Fitting a minibinder to a bacterial ribonuclease H

The chemical problem at this site is how to hold a surface where oil and charge lie side by side. The target, a bacterial ribonuclease H, offers a proline-rich loop, a strand and several helices, with hydrophobic patches scattered among lysines, arginines and acids. A binder has to cover those patches without stranding polar groups away from water.

The target sequence was: MRFEAYCDGACSGNPGPGAAACVLLAYEGNTLIKEKELVSPVEPKSTNQRQELIGAIMILESLTRPGIDIIIYSDSKYVIDGITSWVKGWKRNNWVNSQKQPVANKELWVRLDELASQHKIEWRWVKGHAGNEYNERCDRLAVKAIEDFRR

The starting minibinder, 88 residues long, was: DRRRRRSEDELASELYLRQARAFQRLLREAAARSASSGSSLISREERERILREMRRRFGEEFGRFEDAFRRNLDLAARQPGYYEPIDL

Predicted starting complex, target first:
């Protein structure tokens, strides 16, 4: 059994209310056998980058066993480049950037890295708003949560 | 103190994150108890238990975000599956 997941974050204003959503897919061979949508608690004052990270974290926190084989798709180059490249350097440098300041969103990055180490993950970037059904569904779910939160 | 160098917004975000994680765990536990009794809905009693536990754990800090968590609880009541982990 293998898994694929999509995540996206949204924020109404920057800063403003933000939420993340993901769609998780379980395959047996090429057959989709299970599909699940998750939506994070809406954060009243957030940012797009923060919610993009929370989306990836939510996927991994939803997995009930370690060692899962999963492909994770995100339209956030921030998330993709961070987890596949920048985190390695940040860990060596005790989470301090080249300007001698703590890395922005450090707590989220530490958590994402910790979770990611528990699974066999392939990270893939997808172009946002370009017709990918699952990526667009994540966007709609996050936006709807924010709209319902404001009411 | 190095904490005095962080912005108020960054500090508020960290406080909210800690509470949001506790909130999600409480929701998952409540959903599991509901499923064990044959219900897919989070009862009013379970919702109040979550709020009481949040107040107990975070005290005055929860008061700052309580309205936000009440609104999130109303959303969860409509779609409780959104907060449950994938059963593998």
């Amino acid at each position: 059994m293998r898994f694929e997941a999509y995540c996206d974050g949204a924020c109404s204003g920057n800063p403003g209310p933000g939420a993340a959503a993901c769609v998780l897919l379980a395959y047996e061979g090429n057959t989709l056998i299970k599909e699940k949508e998750l939506v994070s608690p809406v954060e009243p004052k957030s940012t797009n980058q923060r919610q993009e990270l929370i989306g990836a974290i939510m996927i991994l926190e939803s997995l009930t066993r370690p060692g899962i084989d999963i492909i994770i798709y995100s339209d956030s180059k921030y998330v993709i480049d961070g987890i596949t490249s920048w985190v390695k350097g940040w860990k060596r440098n005790n989470w301090v950037n080249s300007q001698k300041q703590p890395v922005a969103n450090k707590e989220l990055w530490v958590r994402l890295d910790e979770l990611a180490s528990q699974h066999k993950i392939e990270w893939r970037w997808v172009k946002g708003h370009a017709g990918n059904e699952y990526n667009e569904r994540c966007d709609r779910l996050a936006v709807k949560a924010i709209e319902d939160f404001r009411r | 103190d190095r904490r005095r160098r962080r912005s108020e917004d960054e500090l508020a975000s960290e406080l909210y994150l800690r509470q949001a994680r506790a909130f999600q765990r409480l929701l998952r536990e409540a959903a599991a108890r509901s499923a064990s009794s044959g219900s897919s809905l989070i009862s009013r009693e379970e919702r109040e238990r979550i709020l009481r536990e949040m107040r107990r754990r975070f005290g005055e800090e929860f008061g700052r975000f309580e309205d936000a968590f009440r609104r999130n609880l109303d959303l969860a009541a409509r779609q409780p599956g959104y907060y449950e982990p994938i059963d593998l």

Every structure and outcome here came from prediction, and nothing was measured. In the starting model, the binder's first and third helices flanked the target's Pro41 to Pro44 loop, while its tail ran past the target's Lys36 to Val39. Each trial made one or more swaps in the running best, which at first was this design.

The first trial was Arg18Lys, and predicted binding stayed about the same. This arginine, on the binder's first helix, had only grazed the target's Glu107, and lysine kept the charge but found no lasting partner. There was apparently little to lose here, and the swap was left behind.

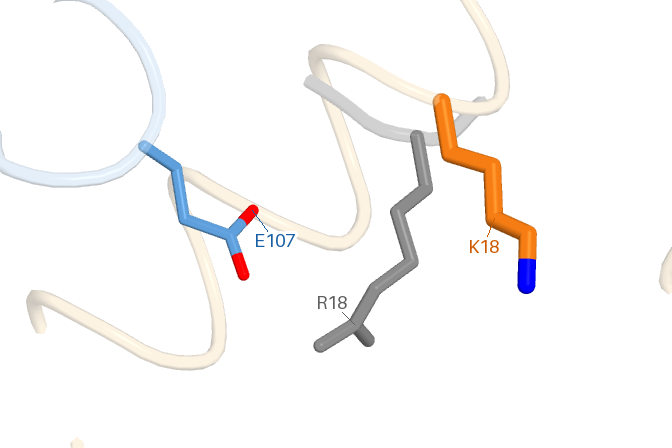
Arg18Lys near the target's Glu107, with the old side chain in gray, the new one in orange and the target in blue. The close-ups each come from a single predicted structure, whose polar contacts are dashed; the description keeps to bonds found in a majority of the models.

Trial two, Arg71Tyr, made predicted binding much weaker. From the third helix, the arginine had lain against the target's Phe149 and hydrogen-bonded to its backbone. With tyrosine, the binder could not be placed reliably. A stiff ring probably could not reproduce what a long, flexible chain with a hydrogen-bonding tip had done.

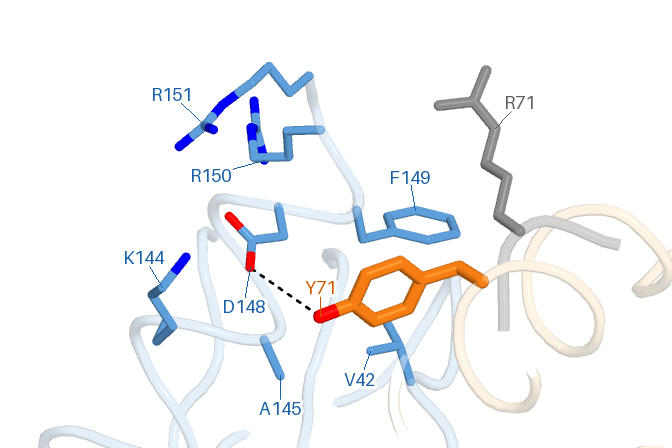
Arg71Tyr beside the target's Asp148, Phe149 and Arg150.

The third trial combined Tyr82Ser, Ile86Tyr and Leu88Trp, and predicted binding fell sharply. In the binder's tail, Tyr82 had rested on the target's Glu37 and Val39, Ile86 on Leu24 and Lys36, and Leu88 among Phe3, Leu63, Arg65 and Ile68. No dependable complex emerged. Either lost packing at 82 or crowding by the two new rings could have been responsible.

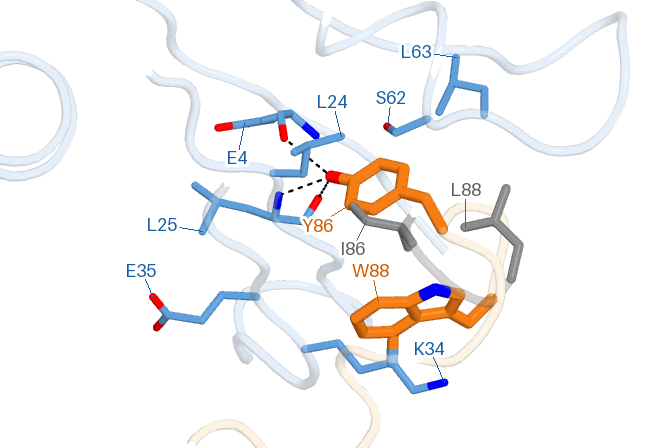
Leu88Trp and Ile86Tyr near the target's Leu24, Lys34 and Ser62.

With Arg21Lys, Glu84Lys and Leu88Met together in trial four, predicted binding was weaker. The binder's Lys21 preserved the salt bridge to the target's Glu61, and position 84 was peripheral before and after. Met88 kept only Phe3 of the leucine's partners, and backbone hydrogen bonds to the target's Arg50, Lys36 and Ser62 disappeared elsewhere. A looser tail was a plausible cause, although no swap was tested alone.

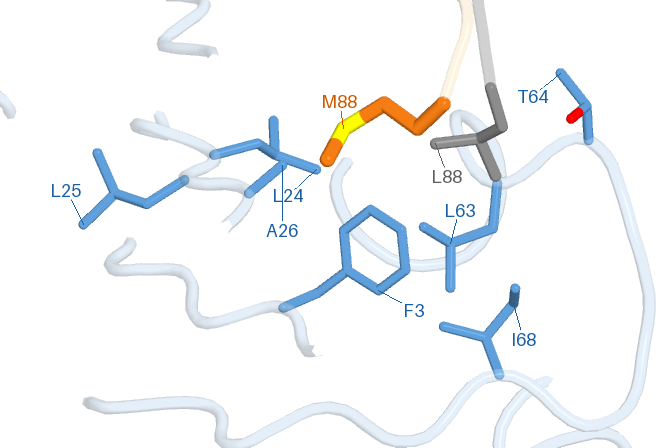
Leu88Met with the target's Phe3, Leu24, Leu63 and Ile68.

Trial five tried Asn72Phe and gave far weaker predicted binding. The asparagine, on the third helix, had nestled against the target's Pro41, Val42 and Phe149 while hydrogen-bonding to the Val42 backbone. Phenylalanine left the binding mode uncertain. Those neighbors looked oily, but the spot seemed to need a small group that could also satisfy the backbone.

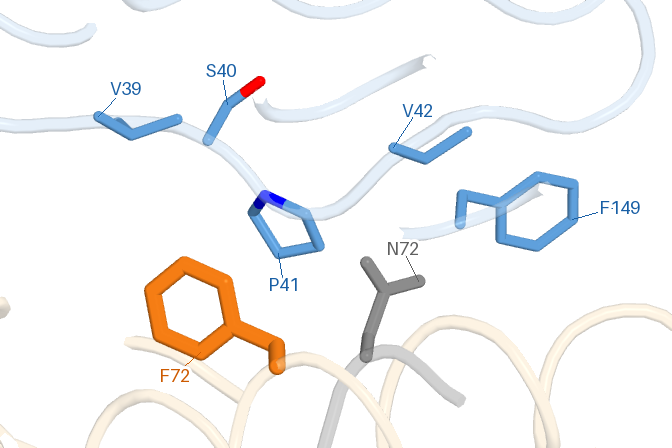
Asn72Phe next to the target's Pro41, Val42 and Phe149.

In trial six, Glu14Leu left predicted binding essentially unchanged. The glutamate, on the first helix, had sat near a like charge, the target's Glu107. Leucine removed that pairing and leaned on Glu107 instead, while the tail lost backbone bonds to the target's Lys36 and Ser62. Either the repulsion was mild or the changes offset each other, and the swap was not kept.

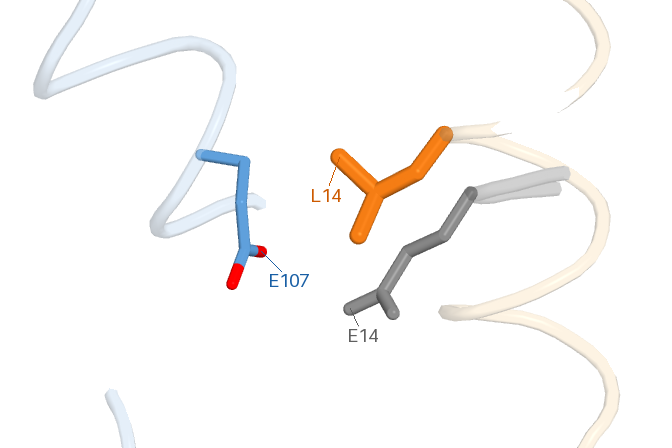
Glu14Leu opposite the target's Glu107.

Trial seven brought together Leu75Gln, Tyr83Ile and Ile86Phe, and predicted binding was much weaker. The binder's Leu75 had covered the target's Asp148 and Phe149, Tyr83 had touched Pro41, and Ile86 had lain on Leu24 and Lys36. The variant had no trustworthy placement. With one contact made polar, another shrunk and another enlarged, the cause could not be singled out.

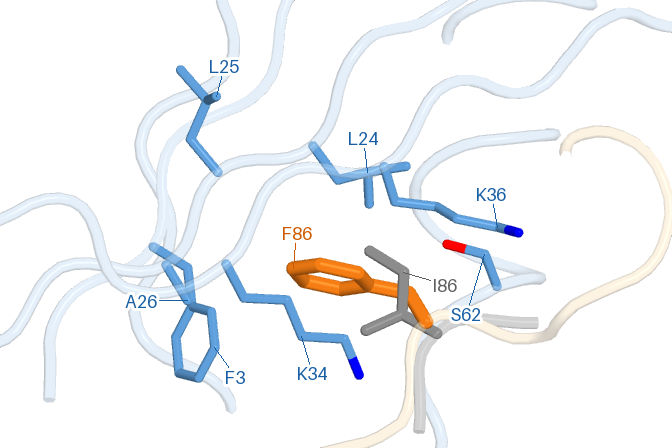
Ile86Phe among the target's Leu24, Ala26, Lys34 and Lys36.

Arg71Glu, the eighth trial, also weakened predicted binding greatly. No convincing complex formed to replace the arginine's hold on the target's Phe149. Glutamate cannot donate a hydrogen bond to a backbone carbonyl, and it would bring negative charge near the target's Asp148. Taken with the tyrosine result, this suggested that arginine's reach and donor groups mattered together.

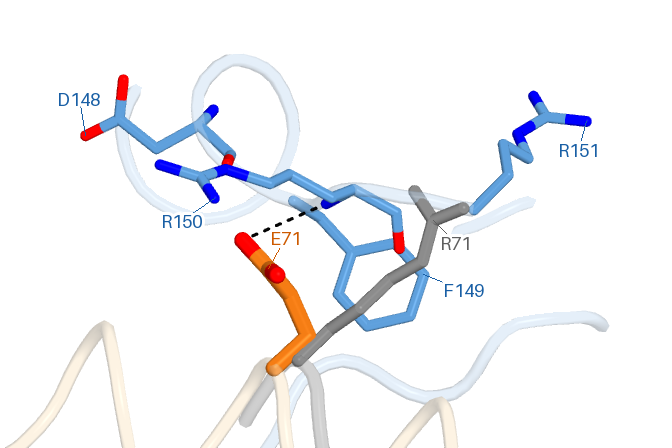
Arg71Glu near the target's Asp148, Phe149 and Arg151.

For trial nine the swaps were Ala68Tyr, Asn72Met and Asp87Ser, and predicted binding dropped a long way. The binder's little Ala68 had fitted against the target's Pro44 and Phe149, one helical turn from Asn72, whereas Asp87 had merely brushed Lys34. The model settled on no firm arrangement. Crowding at 68 and the loss of the amide at 72 were the likelier suspects, though neither was isolated.

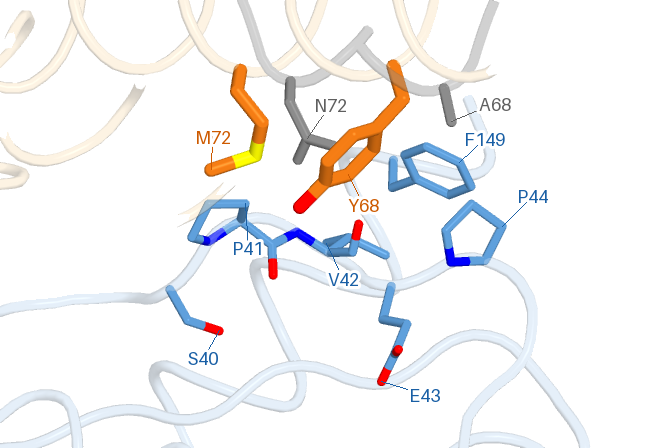
Asn72Met and Ala68Tyr beside the target's Pro41, Val42, Pro44 and Phe149.

The tenth trial, Phe23Ile with Ala68Ile and Asn72Leu, yielded far weaker predicted binding. On the binder's first helix, Phe23 had touched the target's Pro41, and the other two had faced the same loop. Again the placement was unreliable. Leucine is close to asparagine in size but cannot hydrogen-bond through its side chain, which may have mattered, as may the other swaps.

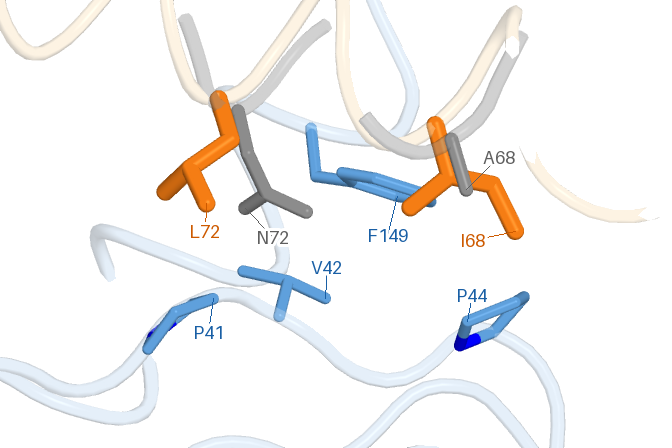
Asn72Leu and Ala68Ile, laid onto the earlier design's pose, with the target's Pro41, Val42, Pro44 and Phe149.

Trial eleven was Asn72Arg alone, and predicted binding became much weaker. Arginine has hydrogen-bond donors to spare, yet no credible complex replaced the asparagine's fit against the target's Val42. Polarity alone was evidently insufficient. All the replacements tried here pointed toward a need for a compact amide at just the right distance from the backbone.

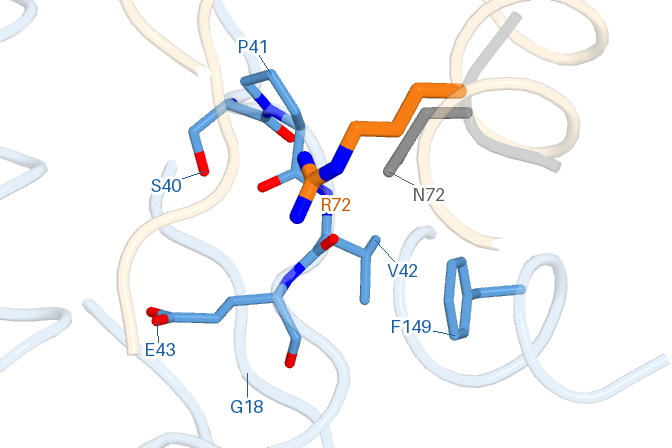
Arg72 from the Asn72Arg swap, overlaid on the earlier design's pose, near the target's Pro41, Val42 and Phe149.

In trial twelve, Glu14Arg made no real difference to predicted binding. Reversing the charge opposite the target's Glu107 produced some packing but no salt bridge. Acid, base and leucine had now performed alike, perhaps because water screened this position. The starting design remained the running best.

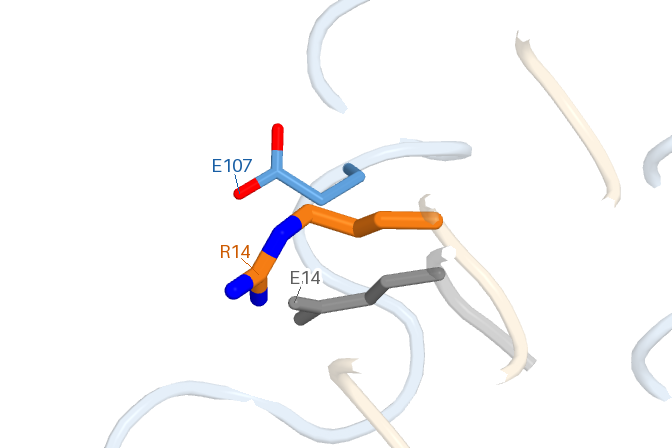
Glu14Arg facing the target's Glu107.

Trial thirteen made the single swap Tyr82Leu, and predicted binding was much stronger. Like the tyrosine, leucine lay on the target's Glu37 and Val39, but it also reached Leu141, and its backbone paired with that of Val39. Farther along the tail, the binder's Leu88 took over contacts with the target's Leu24 and Ser62 from Ile86. A smaller, branched hydrophobe seemed to let the tail settle closer to the strand. This became the running best.

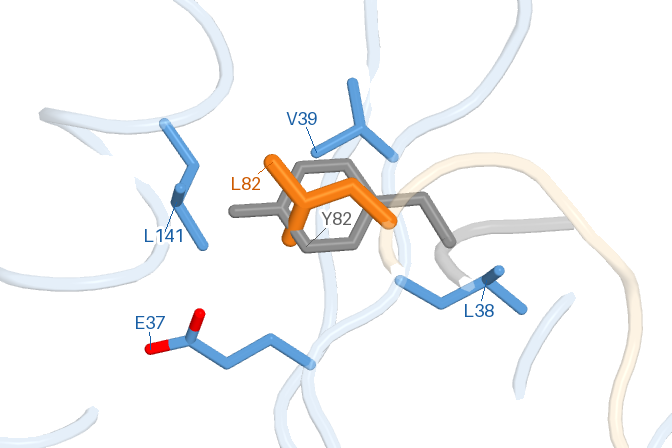
Tyr82Leu with the target's Glu37, Val39 and Leu141.

On that design, trial fourteen added Tyr16Trp, which strengthened predicted binding. In the running best, this first-helix tyrosine had packed only against the target's Glu43. Tryptophan spread across Pro41, Val42, Glu43 and Pro44. Proline rings stack well against aromatic faces, so the broader indole probably suited this loop. The swap was carried forward with Leu82.

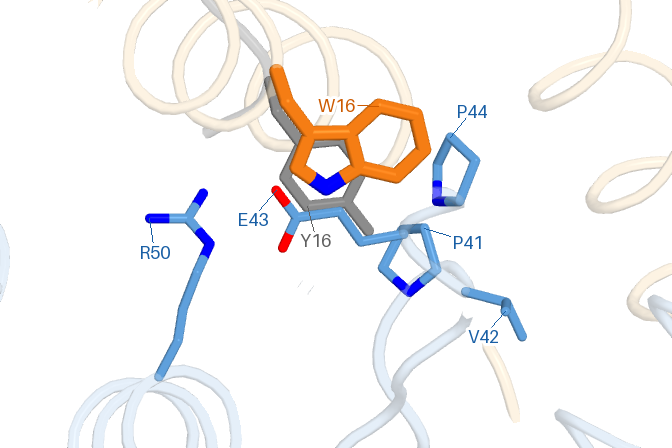
Tyr16Trp against the target's Pro41, Val42, Glu43 and Pro44.

Trial fifteen introduced Asp9Trp, Leu75Phe and Arg78Lys, and predicted binding was stronger. On the first helix, Trp9 traded a salt bridge with the target's Lys45 for packing on Pro15, Lys45, Ser46 and Thr47. On the third, Phe75 lay across Lys144, Ala145 and Asp148, where leucine had touched Asp148 and Phe149. Lys78 formed a salt bridge with Asp148, which the arginine had only skimmed, though it also approached the like charge of Arg151.

The binder's tail gained hydrogen bonds to the target's Lys144 and Lys36 while giving up its backbone pairing with Val39. Broader coverage and the new salt bridge may both have helped, but the credit could not be divided. All three swaps entered the running best.

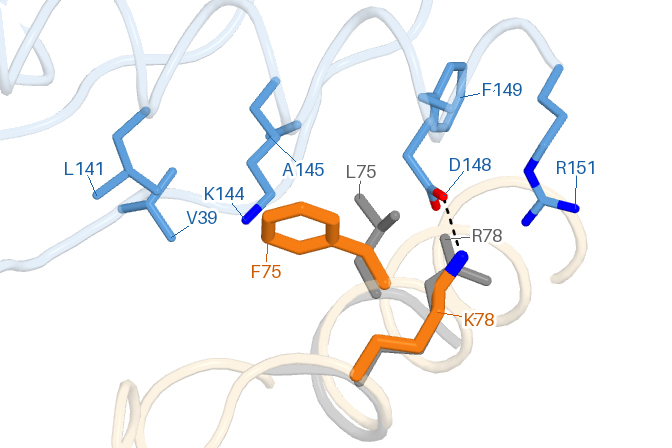
Leu75Phe and Arg78Lys near the target's Lys144, Ala145, Asp148 and Arg151.

With Ile86Asn in trial sixteen, predicted binding was far weaker. The isoleucine had packed on the target's Lys36 and Leu38, while asparagine made only glancing contact with Lys36, Ser62 and Thr64. Elsewhere, the binder's Lys78 lost its salt bridge, and Gln79 and Leu82 lost their hydrogen bonds. The isoleucine had probably pinned the tail down, and it stayed.

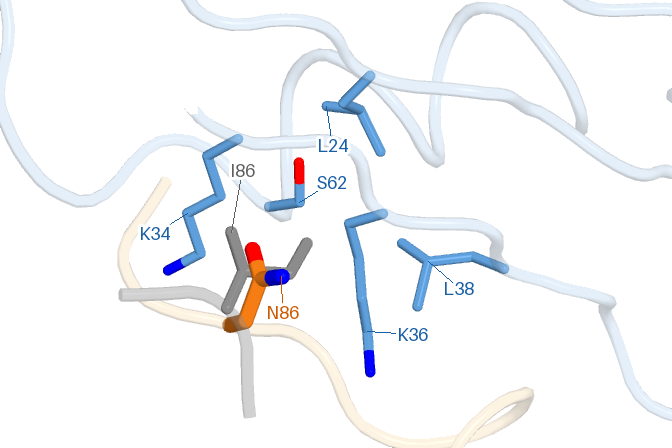
Ile86Asn among the target's Lys36, Leu38 and Ser62.

The best design overall was therefore the one from trial fifteen, carrying Asp9Trp, Tyr16Trp, Leu75Phe, Arg78Lys and Tyr82Leu. Its interface was modelled with confidence, and its predicted binding was far stronger than that of the starting design.

Its sequence was: DRRRRRSEWELASELWLRQARAFQRLLREAAARSASSGSSLISREERERILREMRRRFGEEFGRFEDAFRRNLDFAAKQPGLYEPIDL

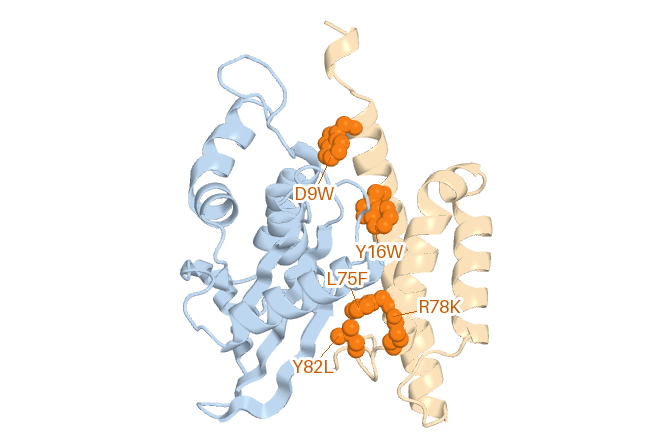
The final complex, with the target in pale blue, the binder in pale orange and the side chains that differ from the start as orange spheres.

So what did this target want? On the binder's third helix, the predictions favored Arg71 against the target's Phe149 and the compact Asn72 against the Val42 backbone. On the first helix, they favored a broad aromatic at 16 to cover the proline-rich loop. In the tail, they favored branched hydrophobes, with Leu82 on the target's Val39 and Ile86 on Lys36 and Leu38. Trp9, Phe75 and Lys78 were favored as a set, while the swaps at 14 and 18 made little difference.

The predictions argued against a ring or an acid at 71, a bulky or long side chain at 72, and a small polar one at 86. More tentatively, since these swaps came only in combinations, they discouraged enlarging Ala68, putting rings at 86 or replacing Leu88. Overall, they favored preserving the close polar fits to the target's backbone and surrounding them with hydrophobic side chains sized to each patch.